Changing a nanobody against Campylobacter jejuni peptide deformylase

The target is peptide deformylase from Campylobacter jejuni subsp. jejuni serotype O:2: MVRKIITYPNPRLFLNSEIVNKFDTELHTLLDDMYETMIASNGVGLAAIQVDIPLRVLLVNIFDENDEQKKEDLLEIINPEIIPLDEEMITCTEGCLSVPDFFEEVKRYNHILLKYQDRFGEFKELEAKGFLAVAIQHENDHLNGHLFIEKISFAKRQKFDKEFKKKKKNHKKEK

The starting nanobody, numbered sequentially rather than by an antibody scheme: EVQLVESGGGLVQAGGSLRLSCVASGITRKLQIMAWYRQPPGNERDWVATILFKNEYYADSVKGRFTVSRDNAKNTLYLQMNSLEPEDTATYYCWDFYDQIWGQGTLVTVSS

All structures and outcomes here are computed predictions about the binding interface, not measurements.

In the binder's CDR2, Asn55 hydrogen-bonds to the backbone of target Asn42. Is N55T expected to strengthen, weaken or preserve binding?

Result: It weakens binding greatly, by this estimate, and the starting design remains the baseline. No reliable pose emerges. Threonine branches close to the backbone and may fit this loop poorly or lack the reach of an amide side chain.

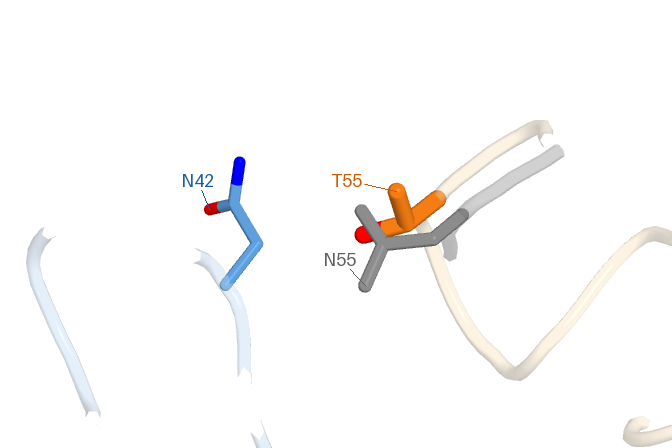
N55T beside target Asn42, with the old side chain gray, the new one orange and target residues blue. The close-ups each come from a single predicted structure, whose polar contacts are dashed; the description keeps to bonds found in a majority of the models.

Binder Lys30 grazes target Glu65, Asn66 and Asp67, while binder Leu52 rests against target Phe131. How does predicted binding shift, if at all, with K30D+L52K?

Result: It shifts downward, and the variant cannot be placed with confidence. Aspartate may be repelled by the acidic target loop, though either change could be responsible.

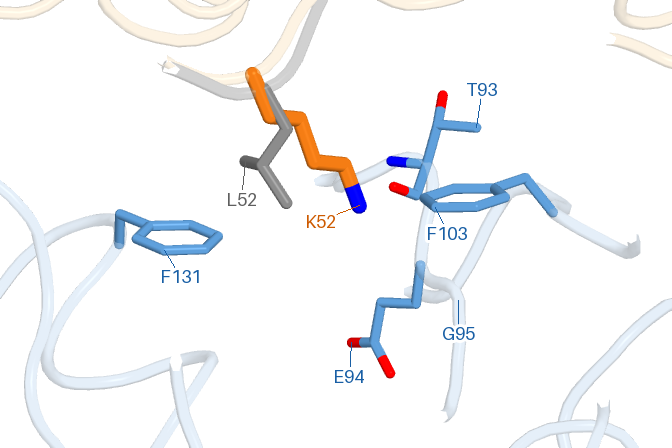
L52K laid onto the earlier design's pose, near target Thr93, Phe103 and Phe131.

Binder Phe53 lies against target Phe63 and Phe131, while binder Asp99 makes no lasting contact. Would dropping F53W+D99E from the panel mean missing a better binder?

Result: Yes, it is predicted to bind better and becomes the baseline. Trp53 keeps both phenylalanine contacts and also reaches target Val44 and Ile62, while Glu99 finds no steady partner. Elsewhere, binder Gln32 and Tyr57 gain hydrogen bonds to the target backbone, and binder Arg45 loses its salt bridge to target Glu105. The larger ring plausibly fills the hydrophobic patch more fully, but its effect is not separated from that of D99E.

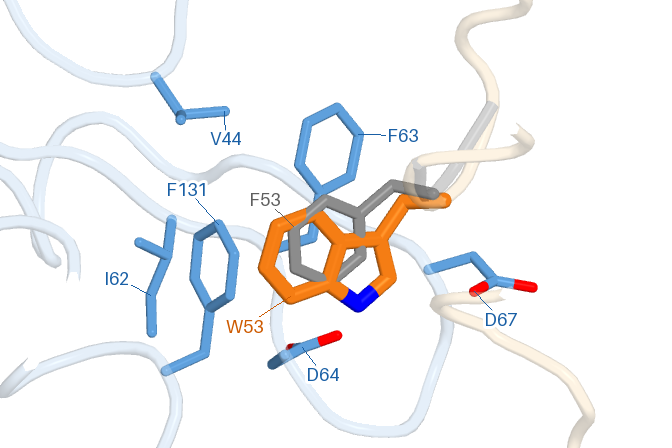
F53W with target Val44, Ile62, Phe63 and Phe131.

In the binder's CDR3, Phe97 nestles among target Ile90, Thr91, Cys92, Gly130, Phe131 and Val134. Does F97M outperform the baseline?

Result: No, it is predicted to underperform badly, with no dependable pose. Methionine is also hydrophobic, which suggests that this largely nonpolar site needs the shape and rigidity of a ring as well.

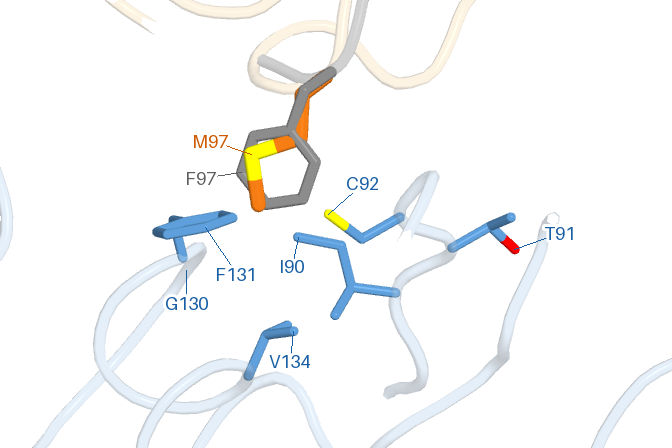
F97M with target Ile90, Cys92, Phe131 and Val134.

In the binder's CDR1, Gln32 hydrogen-bonds to target Asp67 and the backbone of Asp64 and Glu65. Binder Leu52 touches target Phe131. What is the best estimate of how Q32K+L52R affects binding?

Result: It roughly preserves binding, by this estimate, so the baseline stays. Lys32 forms a salt bridge with Asp67 and keeps the bond to Glu65 but loses the one to Asp64, perhaps an even trade. Arg52 still leans on Phe131, probably using its hydrocarbon stem or flat tip.

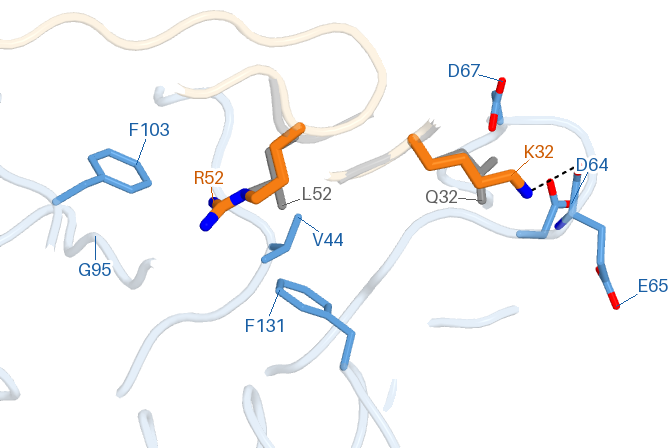
Q32K+L52R with target Asp64, Glu65, Asp67 and Phe131.

Binder Tyr57 contacts target Phe103 and hydrogen-bonds to the backbone of target Asn42. Binder Gln100 lies against target Ile90 and Thr91, bonding to the latter's backbone. Does binding move either way with Y57E+Q100F?

Result: Predicted binding falls sharply, and no convincing complex forms. Putting a charge beside Phe103 could be costly, as could replacing a polar amide with a bulky ring.

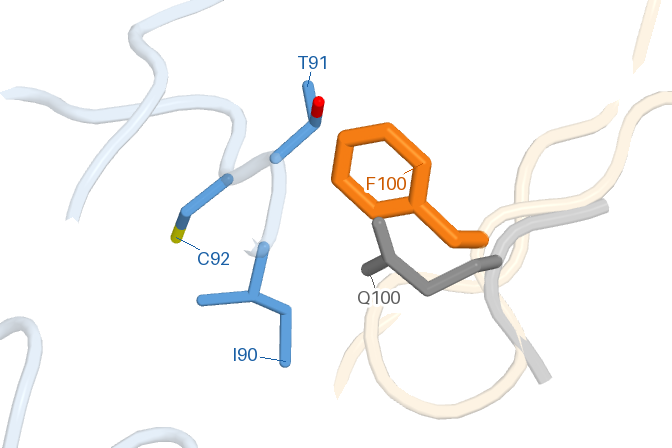
Q100F laid onto the earlier design's pose, with target Ile90, Thr91 and Cys92.

Binder Gln32 bonds to target Asp64, Glu65 and Asp67. Binder Lys54 touches target Phe63 and Asp67 and bonds to the latter's backbone. Would leaving out Q32R+K54W mean overlooking a better binder?

Result: No, modelled binding declines steeply and the pose is uncertain. Since position 32 accepts a positive charge in the earlier lysine variant, crowding by Trp54 is a reasonable suspect, although arginine may also fit poorly.

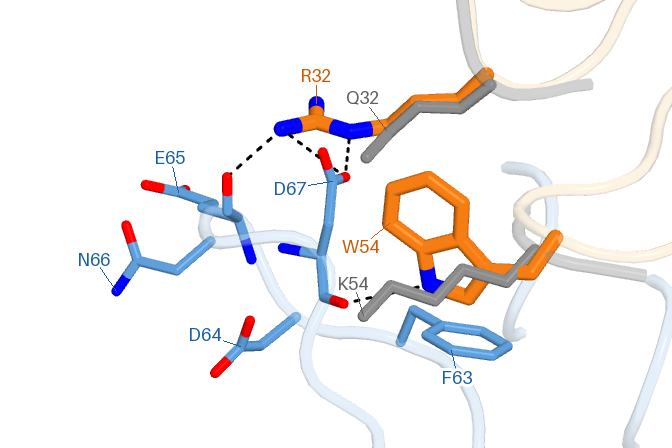
Q32R+K54W with the target loop from Phe63 to Asp67.

Tyr98, in the binder's CDR3, has no consistent contact with the target. Is it fair to say that Y98F outperforms the baseline?

Result: Yes, it is predicted to do so and is carried forward. Phe98 has no steady target partner either. Binder Trp47 regains a contact with target Thr93, while binder Gln100 loses its packing against target Thr91. These small shifts do not explain the gain.

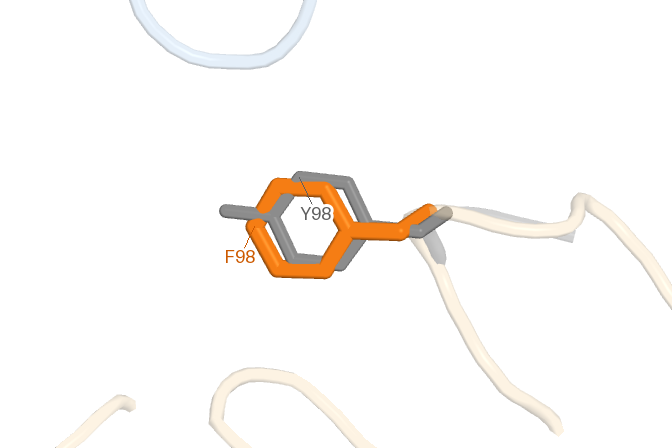
Y98F, with no target residue close enough to draw.

Binder Thr50 only brushes target Thr93 and Phe103, and binder Asn55 bonds to the backbone of target Asn42. Would T50N+N55Q strengthen, weaken or preserve binding?

Result: It strengthens binding, by this estimate, and becomes the baseline. Asn50 settles against Phe103, while Gln55 touches Asn42 without the hydrogen bond. Binder Gln100 recovers its packing against target Thr91, and binder Trp47 lets go of target Thr93. Closer contact with Phe103 may help, though this pair alone cannot assign the credit.

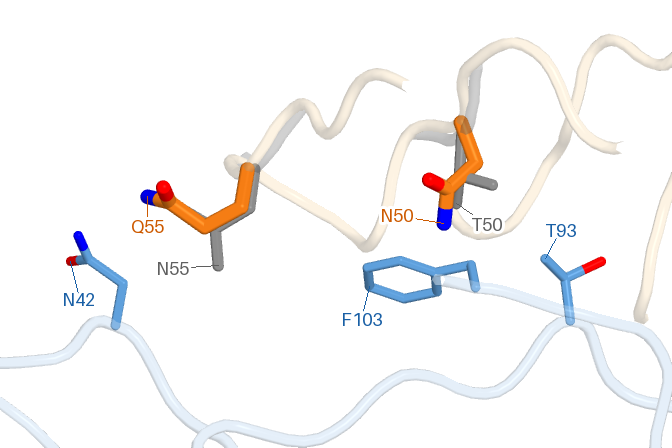
T50N+N55Q with target Asn42, Thr93 and Phe103.

Binder Trp53 spans target Val44, Ile62, Phe63 and Phe131, and binder Tyr57 rests on target Phe103. How does binding shift, if at all, with W53F+Y57I?

Result: It shifts far downward in the prediction. Phe53 keeps the two phenylalanines but no longer reaches Val44 or Ile62, while Ile57 still meets Phe103. Binder Trp47 loses a backbone hydrogen bond to target Glu104 and regains contact with target Thr93. Thinner coverage of the hydrophobic patch probably contributes, and losing the tyrosine ring may too.

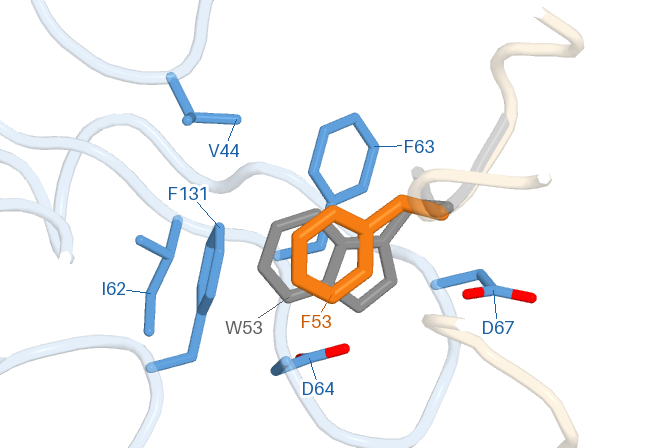
W53F with target Val44, Ile62, Phe63 and Phe131.

Binder Lys30 skims target Glu65, Asn66 and Asp67, while binder Trp53 covers the patch around target Phe63. Would skipping K30N+W53I mean missing a better binder?

Result: No, it is predicted to bind far worse, without a trustworthy pose. Isoleucine is probably too small to span the patch, although an effect of K30N cannot be excluded.

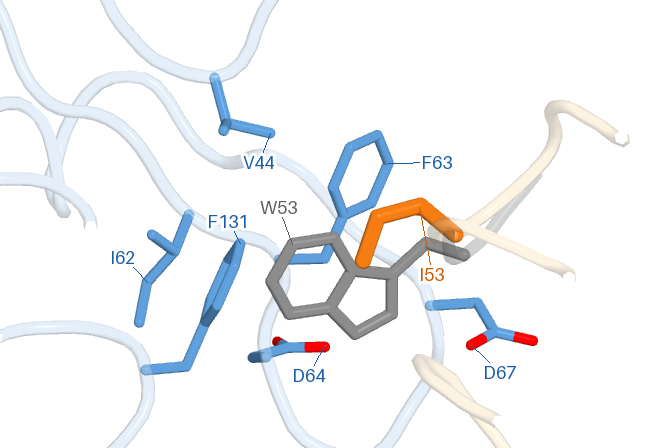
W53I with target Val44, Ile62, Phe63 and Phe131.

Binder Gln100 contacts target Ile90 and bonds to the backbone of target Thr91, while binder Lys30 sits at the edge of the target's acidic loop. Does K30N+Q100H beat the baseline?

Result: No, its computed binding is much poorer and its placement is unresolved. Histidine may be unable to reproduce glutamine's hydrogen-bond geometry. However, K30N is shared with the previous variant, so the lysine could matter more than its light contacts imply.

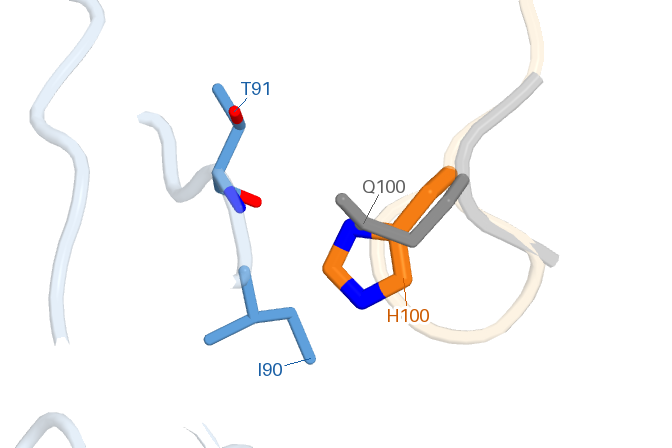
Q100H laid onto the earlier design's pose, with target Ile90 and Thr91.

Binder Phe97 occupies the site lined by target Ile90, Cys92, Phe131 and Val134. Is F97K likely to strengthen, weaken or preserve binding?

Result: It weakens binding severely, by this estimate, leaving no credible pose. Lysine removes the ring and would bring a charge into nonpolar surroundings, where shedding water is likely to be costly.

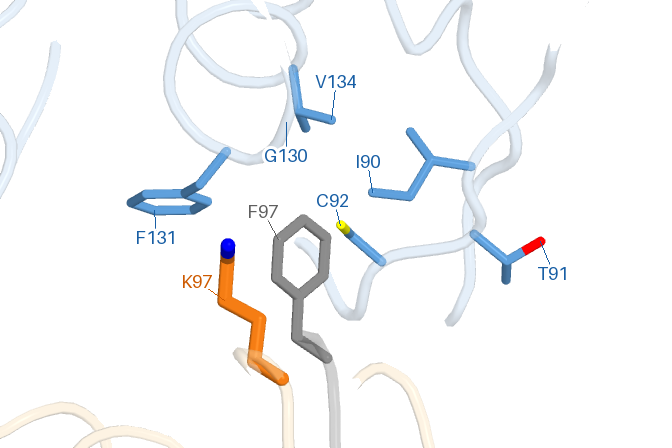
F97K with target Ile90, Cys92, Phe131 and Val134.

Binder Gln55 rests against target Asn42. Which way, if any, does binding move when Q55N restores the starting residue?

Result: Predicted binding hardly moves, and the baseline keeps Gln55. Asn55 recovers the hydrogen bond to the Asn42 backbone, so either amide appears to serve. This points to T50N as the source of the earlier gain from T50N+N55Q.

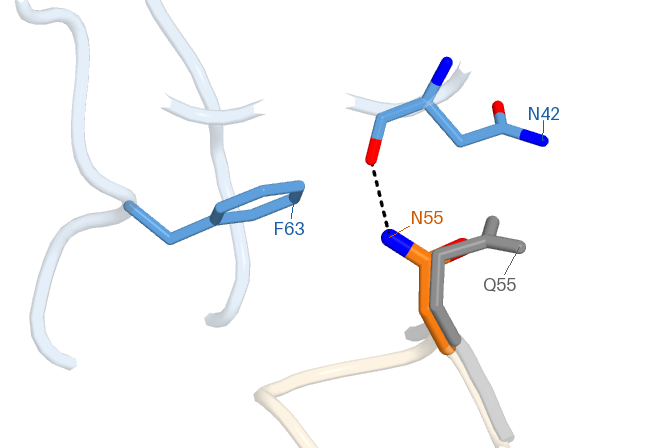
Q55N with target Asn42 and Phe63.

Binder Tyr58 makes glancing contact with target Asp101, while binder Phe97 sits among target Ile90, Phe131 and their neighbours. Would setting Y58L+F97G aside mean losing a better binder?

Result: No, expected binding drops a long way, and no clear pose is found. Glycine would leave the ring's site empty, which is probably enough to explain the drop. The contribution of Y58L is unknown.

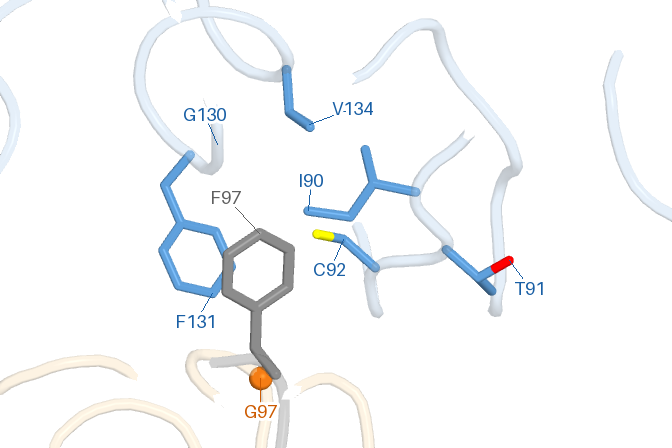
F97G with target Ile90, Cys92, Phe131 and Val134.

Binder Tyr57 touches target Phe103, and binder Phe97 lies between the target's Ile90 strand and Phe131 helix. Does Y57G+F97I outperform the baseline?

Result: No, it is predicted to fall far short and cannot be positioned reliably. Two aromatic contacts are removed together. Branched isoleucine probably substitutes poorly for a flat ring, and glycine may loosen CDR2, but their effects cannot be separated.

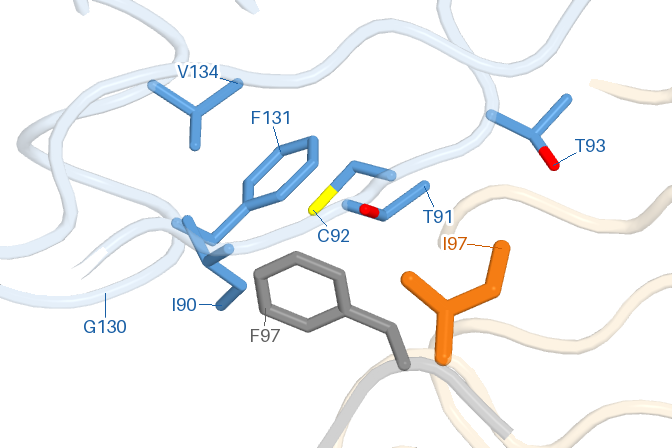
F97I with target Ile90, Cys92, Thr93, Phe131 and Val134.

The best design overall carries T50N+F53W+N55Q+Y98F+D99E. It has a confidently modelled interface and is predicted to bind far better than the start: EVQLVESGGGLVQAGGSLRLSCVASGITRKLQIMAWYRQPPGNERDWVANILWKQEYYADSVKGRFTVSRDNAKNTLYLQMNSLEPEDTATYYCWDFFEQIWGQGTLVTVSS

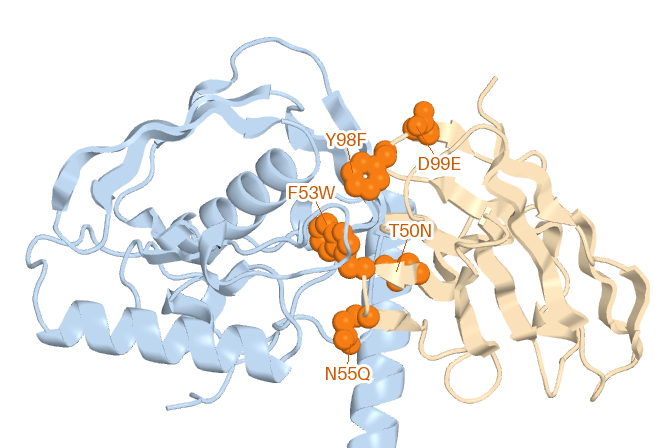
The whole final complex, with the target pale blue, the binder pale orange and side chains that differ from the start as orange spheres.

What does this target want from a binder? The predictions favor aromatic side chains on the hydrophobic surfaces around target Phe131. The clearest case is binder Phe97, where every replacement tried fares far worse. Tryptophan appears best at binder position 53, reaching target Val44 and Ile62, although that evidence comes from paired changes. Beside target Phe103, the favored binder has Asn50 and retains Tyr57. Binder position 55 accepts asparagine or glutamine, and Phe98 is favored over tyrosine for reasons the contacts do not reveal.

Around this core, the favored binder meets the target's acidic Asp64 to Asp67 loop with Gln32, Lys54 and Arg70, and bonds to the target's Thr91 backbone through Gln100. Lys32 with Arg52 is tolerated without gain. The predictions argue against threonine at binder position 55 and against losing the ring at 97. Less certainly, because the changes come in pairs, they also discourage shrinking Trp53 or replacing the binder's Lys30, Lys54, Tyr57 or Gln100.